# Designing a minibinder against SdhE

Our target is the bacterial FAD assembly factor SdhE.

Target sequence: MESLSTFKKRLLYQSQHRGMREMDFLLGAFGERIQRMPRSELKEFEFLLSFSDQTLYSLFFDEGPLPEGVSKSLVKEVLTFKKM

Starting binder sequence: SLSKKEKKLIKSVVEDQPELLKKFIKYLKSKKRRKKLKKAFKELVKIANKEEIDAKELKKAIRKLRKYVKEASKETPEAREIGEDMIEELDLVL

Predicted starting complex, target first:
Amino acid sequence: MESLSTFKKRLLYQSQHRGMREMDFLLGAFGERIQRMPRSELKEFEFLLSFSDQTLYSLFFDEGPLPEGVSKSLVKEVLTFKKM
Amino acid sequence: SLSKKEKKLIKSVVEDQPELLKKFIKYLKSKKRRKKLKKAFKELVKIANKEEIDAKELKKAIRKLRKYVKEASKETPEAREIGEDMIEELDLVL
């Protein structure tokens, strides 16, 4: 079992280094929220990150379908987090 | 009363503990400490599963479990590593 510290560092890196600017901004900004997430929520985020940039772009920006197993509340949280 | 967001956090933290506790206990030398930890966790679960969660009662149960985890963490380096994760999550609710 990966430590929380290592898990958070890995997910933060993955969310910030997808290589697509829109995804890096959206998912990378969520980094502050990751620090206060328990392991089960981190696992939900990890699953979300497992999808392609194409799938996630469709989901976040083009009213695309919610993939099976992806938390609807997590997607909503990601979309609203940048509304500083 | 507790908000919807607070209830979700409590559920997530409590749901993470069984797997962590199972691994934590493997690295403990003291049978007495293993028994106290299991009992403290069962108490926490009962409180967290009530339809109306009493915040004071919940935090008291979390502090008790946290105390026992901290004490038992001293037994081995492996227990210390897992115990730190358990405490970090418990502290999210406190």
């Amino acid at each position: 079992m990966e430590s929380l510290s290592t898990f958070k560092k890995r997910l933060l890196y993955q969310s910030q280094h997808r290589g697509m600017r829109e995804m890096d901004f959206l998912l990378g900004a969520f980094g502050e929220r990751i620090q206060r997430m328990p392991r089960s929520e981190l696992k939900e985020f990890e699953f979300l990150l497992s999808f392609s940039d194409q799938t996630l772009y469709s989901l976040f920006f083009d009213e695309g379908p919610l993939p099976e197993g992806v938390s609807k509340s997590l997607v909503k949280e990601v979309l609203t987090f940048k509304k500083m | 009363s507790l908000s919807k967001k607070e209830k979700k956090l409590i559920k997530s933290v409590v749901e993470d503990q069984p797997e962590l506790l199972k691994k934590f206990i493997k690295y403990l030398k003291s049978k007495k400490r293993r028994k106290k930890l299991k009992k403290a966790f069962k108490e926490l679960v009962k409180i967290a599963n009530k339809e109306e969660i009493d915040a004071k009662e919940l935090k008291k149960a979390i502090r008790k479990l946290r105390k026992y985890v901290k004490e038992a963490s001293k037994e081995t380096p492996e227990a210390r590593e897992i115990g730190e994760d358990m405490i970090e999550e418990l502290d999210l609710v406190l």

Every structure and outcome we discuss is predicted by computation, and none is measured.

## 1. L20Y and K23M

We begin with L20Y and K23M in the binder's first helix, and the variant scores far above the starting design. Both positions touch the target's M1 before and after. The tyrosine, however, also reaches target R39, lying against it and forming a hydrogen bond, while methionine offers M1 an uncharged neighbour. That new link looks useful, though the mutations arrive together and we cannot divide the credit. This becomes the running best.

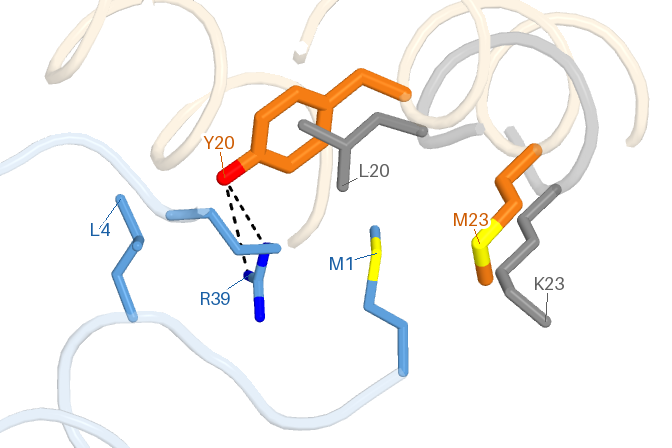
L20Y and K23M beside target M1, L4 and R39, with old side chains in gray, new ones in orange and target residues in blue. Here and below, any dashes link polar atoms that lie close in one sampled model; some don't hold up in repeat predictions, and the text doesn't count them.

## 2. L9R

Next comes L9R, also in helix 1, which scores above the running best. Leucine simply rests against target P38. Arginine keeps that contact and adds a hydrogen bond to the backbone of target R36 and a salt bridge with target E41. Its long, positively charged side chain seems well suited to bridging those partners, and we carry it forward.

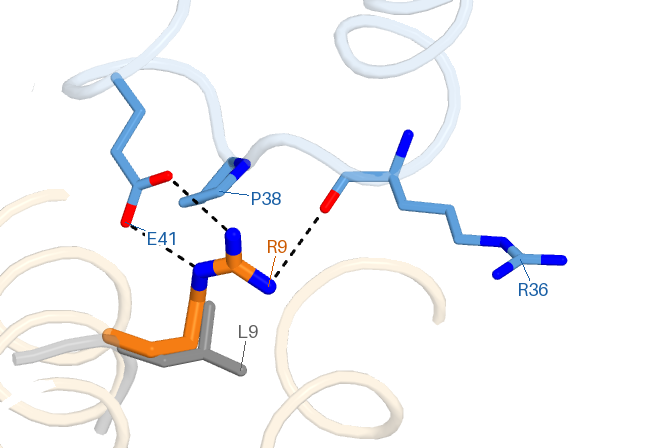
L9R with target R36, P38 and E41.

## 3. S12G, K22E and F24M

Together, S12G, K22E and F24M score above the running best. Binder S12 makes hydrogen bonds with target S40 and E41, whereas glycine only grazes S40. Positions 22 and 24, further along helix 1, have no lasting contact with the target in either form. So the contacts do not explain the gain, and we cannot assign it to one mutation. All three stay.

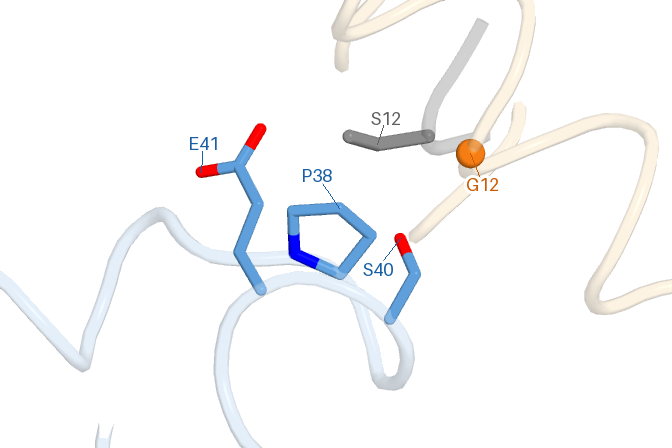
S12G near target P38, S40 and E41.

## 4. L92Q

Over in helix 4, L92Q scores far below the running best. Leucine nestles against target R36, M37 and P38, but glutamine only brushes the first two. Elsewhere, binder Y20 stops lying against target R39, and binder K5 comes near the like charge of target R33. A polar amide is probably a poor substitute for leucine on this patch, so we keep L92.

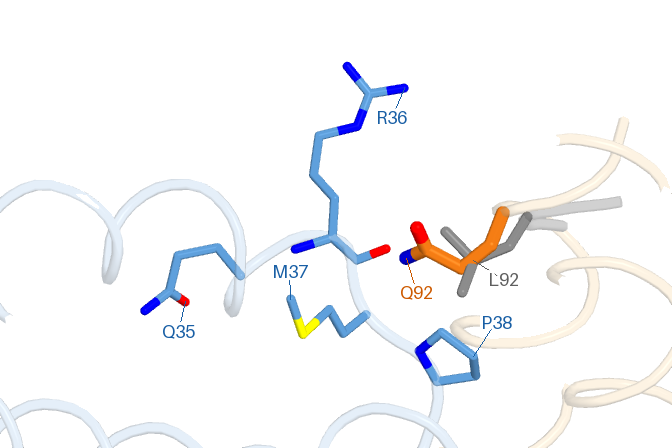
L92Q with target Q35, R36, M37 and P38.

## 5. Y20F and L92F

The pair Y20F and L92F also scores far below the running best. Each phenylalanine touches the same target residues as its predecessor, but F20 has no hydroxyl to bond with target R39. Binder D85 loses its salt bridge to that arginine, and binder D16 loses its bond to the R39 backbone while pairing with target K43. The disturbed network around R39 may be the cost, though a bulky ring at 92 could contribute too. We keep neither mutation.

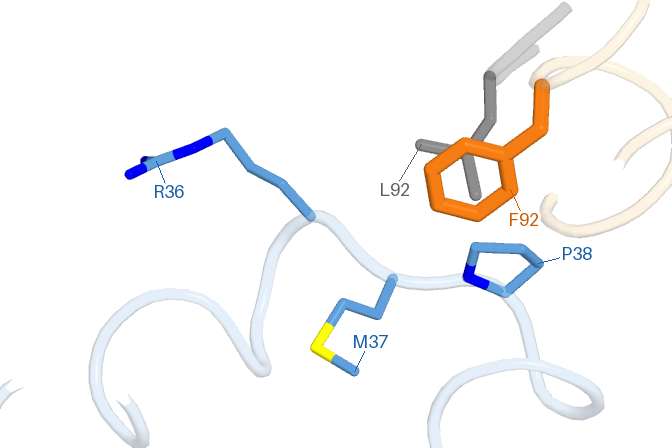
L92F against target R36, M37 and P38.

## 6. K5Y

With K5Y, the variant scores about level with the running best. At this spot near the start of helix 1, lysine and tyrosine alike make only glancing contact with target E77. Trading a charge for an aromatic ring apparently matters little so far out on the rim. The lysine stays.

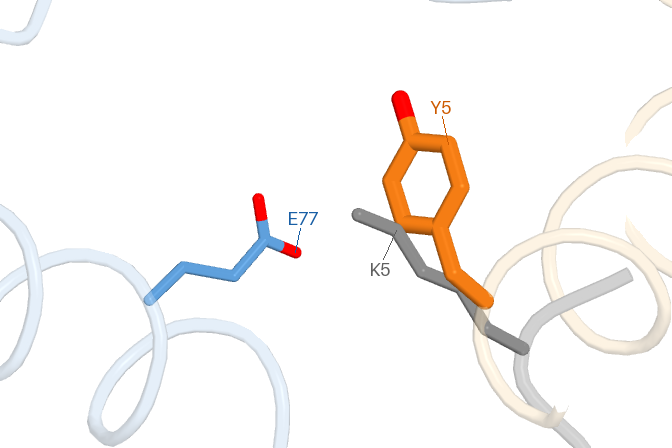
K5Y near target E77.

## 7. P18A

P18A scores above the running best. Neither proline nor alanine makes sustained contact with the target, but the neighbouring binder residue, E19, leaves target M1 and forms a salt bridge with target K43. Proline lacks the backbone NH that a helix uses for hydrogen bonding, so alanine may let helix 1 settle into a more favorable shape. We adopt the alanine.

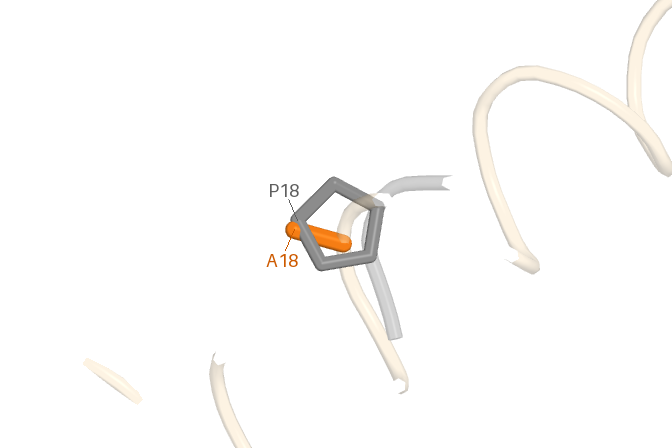
P18A, with no target residue close enough to be drawn.

## 8. Y20F, D85P and L92A

Now we combine Y20F, D85P and L92A, and the result scores far below the running best. The prediction cannot place this binder reliably, so we can only consider what is removed. Y20's hydroxyl and D85's charge both engage target R39, and L92 covers target R36 through P38. A proline could also distort helix 4. Any of these might matter, and all three mutations are dropped.

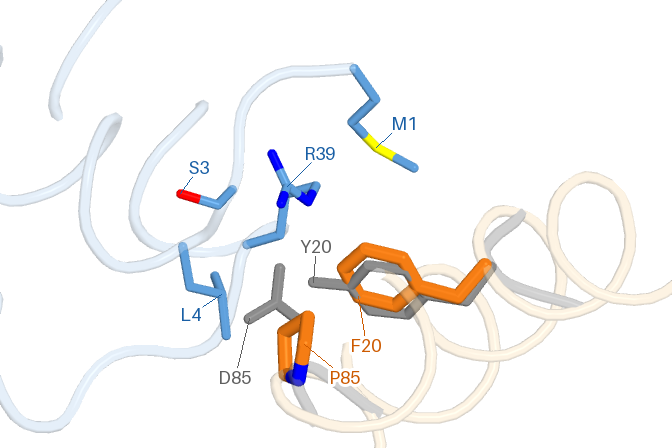
Y20F and D85P near target M1, S3, L4 and R39, with the variant laid onto the earlier design's pose.

## 9. E89V

On its own, E89V scores below the running best. This glutamate in helix 4 touches target L4 and P38 and accepts a hydrogen bond from the backbone of target R39. The shorter, nonpolar valine retains only P38. Binder Y20 and D85 also lose their polar links to R39, and binder D16 loses a bond to target S40. Binder E19 picks up a salt bridge with R39, but that apparently does not compensate. We keep E89.

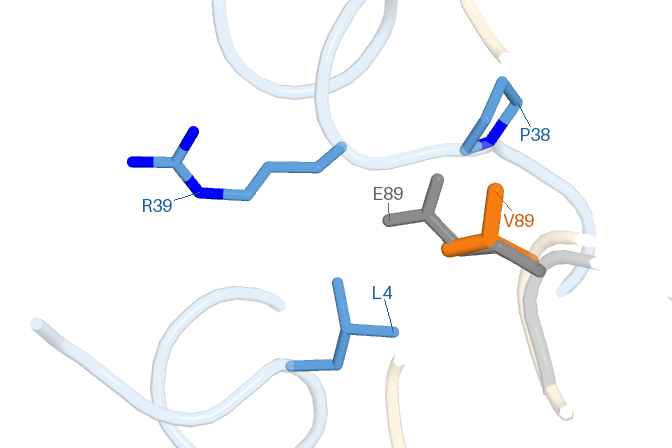
E89V with target L4, P38 and R39.

## 10. Y20F

Here is Y20F alone, and it scores below the running best. The ring still lies against target M1 and R39, but the hydrogen bond to R39 disappears, along with binder D85's salt bridge to the same residue. Because only a hydroxyl is removed, we can reasonably infer that it helps hold the arginine where other binder residues can reach it. The tyrosine remains.

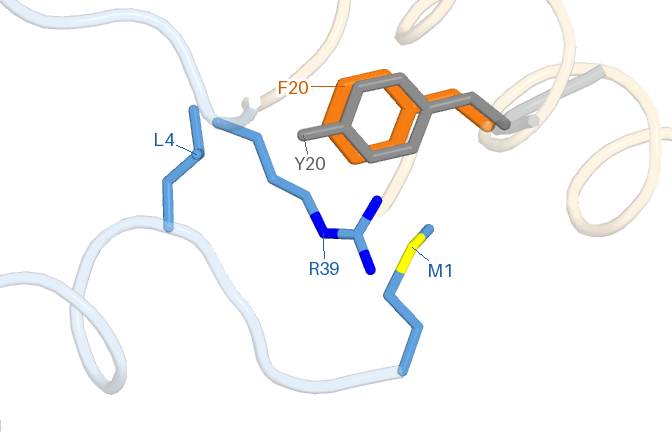
Y20F beside target M1, L4 and R39.

## 11. R9K

R9K scores below the running best as well. Lysine preserves the hydrogen bond to the backbone of target R36 but loses the salt bridge with target E41. Positive charge alone therefore seems insufficient: arginine's longer reach and broad guanidinium group probably let it serve both partners at once. We stay with arginine.

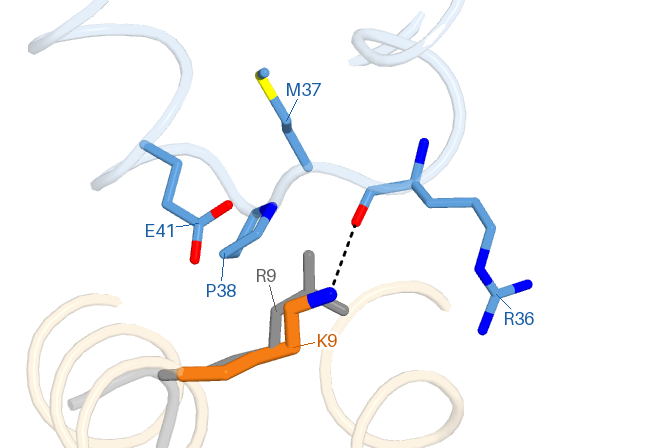
R9K with target R36, M37, P38 and E41.

## 12. R9L, Y20L and D85E

A variant carrying R9L, Y20L and D85E scores far below the running best. L9 touches target P38 but gives up arginine's polar bonds, and L20 loses target R39 and hardly reaches M1. E85 keeps the salt bridge with R39, yet no longer bonds to the backbone of target L4. The reversions undo contacts gained earlier, so we cannot judge the longer acid at 85 separately. Nothing is carried forward.

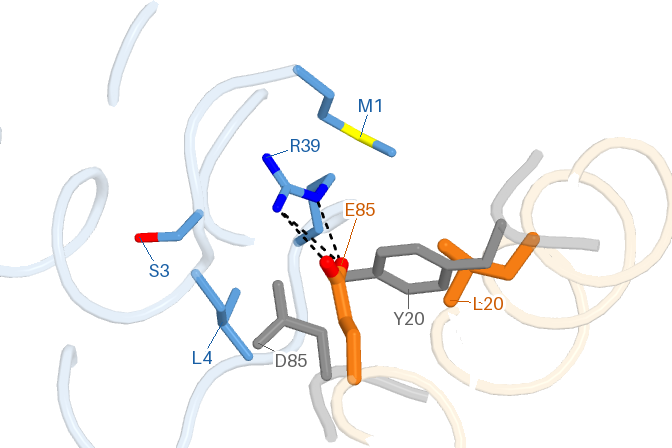
D85E and Y20L near target M1, S3, L4 and R39.

## 13. K8H

For K8H, the variant scores roughly the same as the running best. The binder's K8, in helix 1, forms a salt bridge with target E44 and a hydrogen bond with target S73. Histidine replaces these with a hydrogen bond to E44. That suggests some latitude here, at least for a side chain that can still donate a hydrogen bond. We retain the lysine.

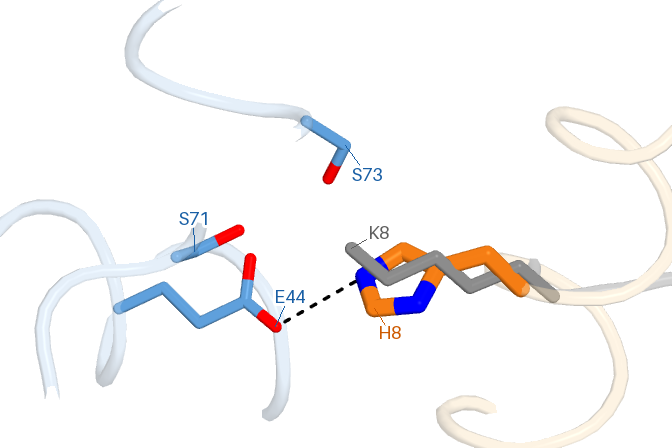
Binder K8H with target E44, S71 and S73.

## 14. K8E, G12E and Y20L

Taken together, K8E, G12E and Y20L score far below the running best. No dependable binding arrangement emerges. In the running best, binder position 8 faces target E44 and position 12 lies near target E41, so the new glutamates could meet charge repulsion. Leucine also removes the hydroxyl that bonds to target R39. These explanations cannot be separated, and we discard the variant.

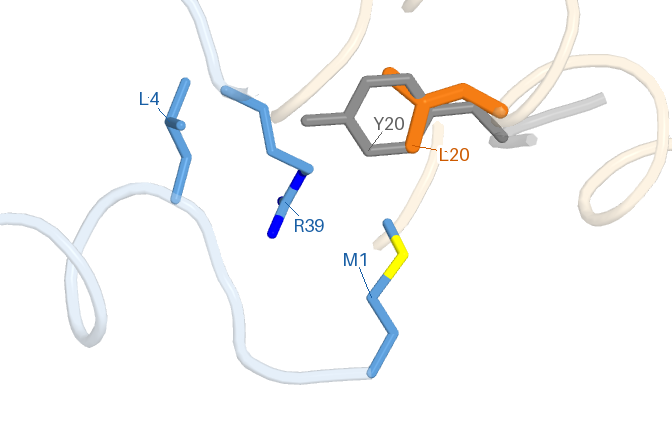
Y20L near target M1, L4 and R39.

## 15. R9Y, Y20L and L92E

The combination of R9Y, Y20L and L92E scores far below the running best. Again the binder's placement is too uncertain for us to read new contacts. The mutations remove the charge that pairs with target E41, the ring and hydroxyl that meet target R39, and the hydrophobic side chain over target R36 through P38. Those losses plausibly add up, and we keep the existing residues.

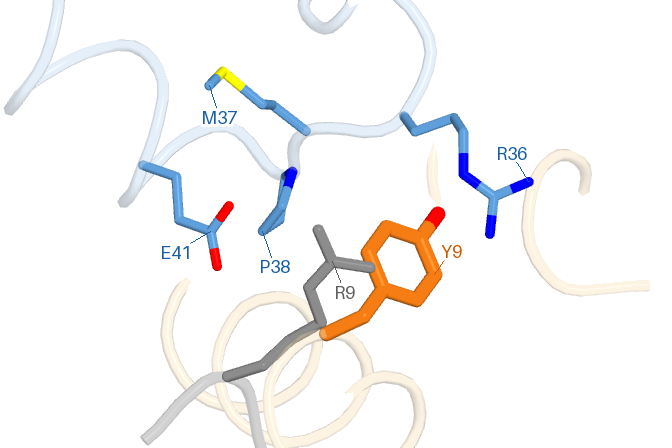
R9Y near target R36, M37, P38 and E41.

## 16. E88R

Reversing a charge in helix 4 with E88R gives a variant that scores far below the running best. Glutamate touches target L4 and forms a salt bridge with the target's K8. Arginine instead lies against target Q35 and R36, and the whole binder shifts. Binder R9 leaves the R36 backbone and pairs with target E77, while binder D16 moves off target R39. Replacing attraction to the target's K8 with repulsion probably drives the rearrangement. E88 stays.

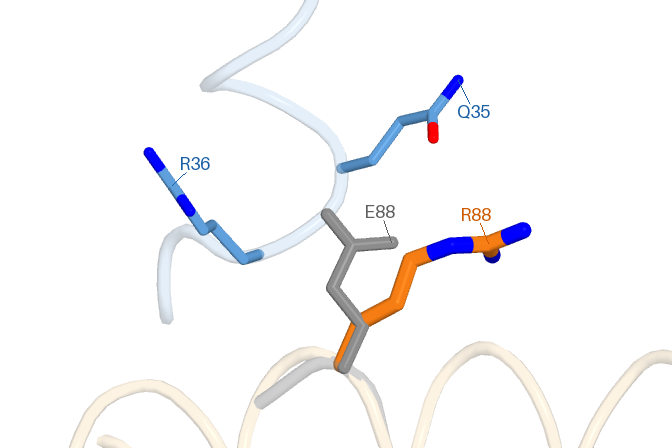
E88R with target Q35 and R36, with the old binder laid onto the new pose.

## 17. D85I

D85I scores far below the running best. Aspartate touches target L4, accepts a hydrogen bond from its backbone and forms a salt bridge with target R39. Isoleucine's side chain can make neither polar interaction, and the prediction finds no convincing way to seat the binder. With only this residue changed, we can infer that D85 is an important anchor, and we keep it.

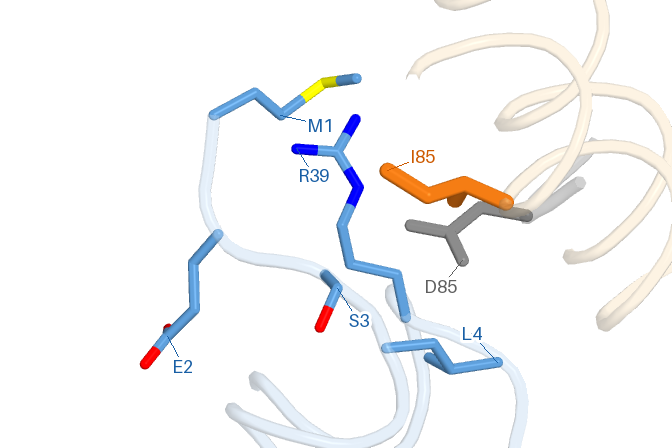
D85I near target M1, E2, S3, L4 and R39.

## What the predictions favor

The best design overall is variant 7, which carries L9R, S12G, P18A, L20Y, K22E, K23M and F24M. It scores far above the starting design, and its interface is predicted with confidence.

Final binder sequence: SLSKKEKKRIKGVVEDQAEYLEMMIKYLKSKKRRKKLKKAFKELVKIANKEEIDAKELKKAIRKLRKYVKEASKETPEAREIGEDMIEELDLVL

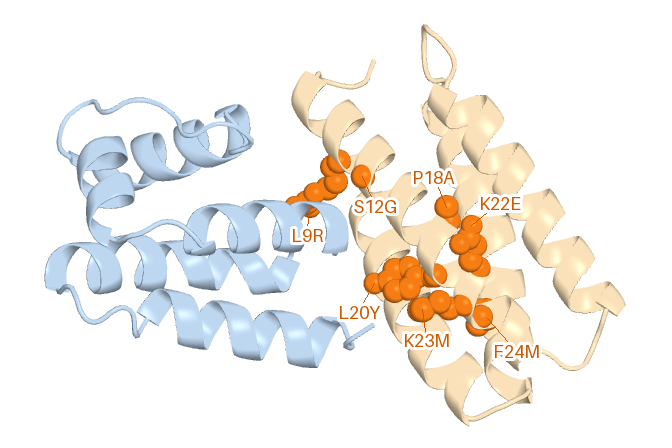
The final complex, with the target in pale blue, the binder in pale orange and side chains that differ from the start as orange spheres.

So what does SdhE want? The predictions favor a binder whose first and fourth helices surround target R39. Binder Y20 supplies a ring and a hydroxyl, D85 supplies a negative charge, and D16 and E89 accept hydrogen bonds from the target backbone there. D16 is never mutated, so its role rests on contacts alone.

Around that center, the predictions favor arginine at binder position 9 to link the target's R36 backbone and E41, an acid at 88 facing the target's K8, and leucine at 92 against target R36 through P38. Alanine is preferred to proline at binder position 18, while positions 5 and 8 tolerate the single substitutions we see. G12, E22, M23 and M24 come in with other mutations, so their individual value is unknown.

For predicted binding, avoid removing the hydroxyl at 20, swapping R9 for lysine, putting nonpolar side chains at 85 or 89, reversing the charge at 88, or making 92 polar.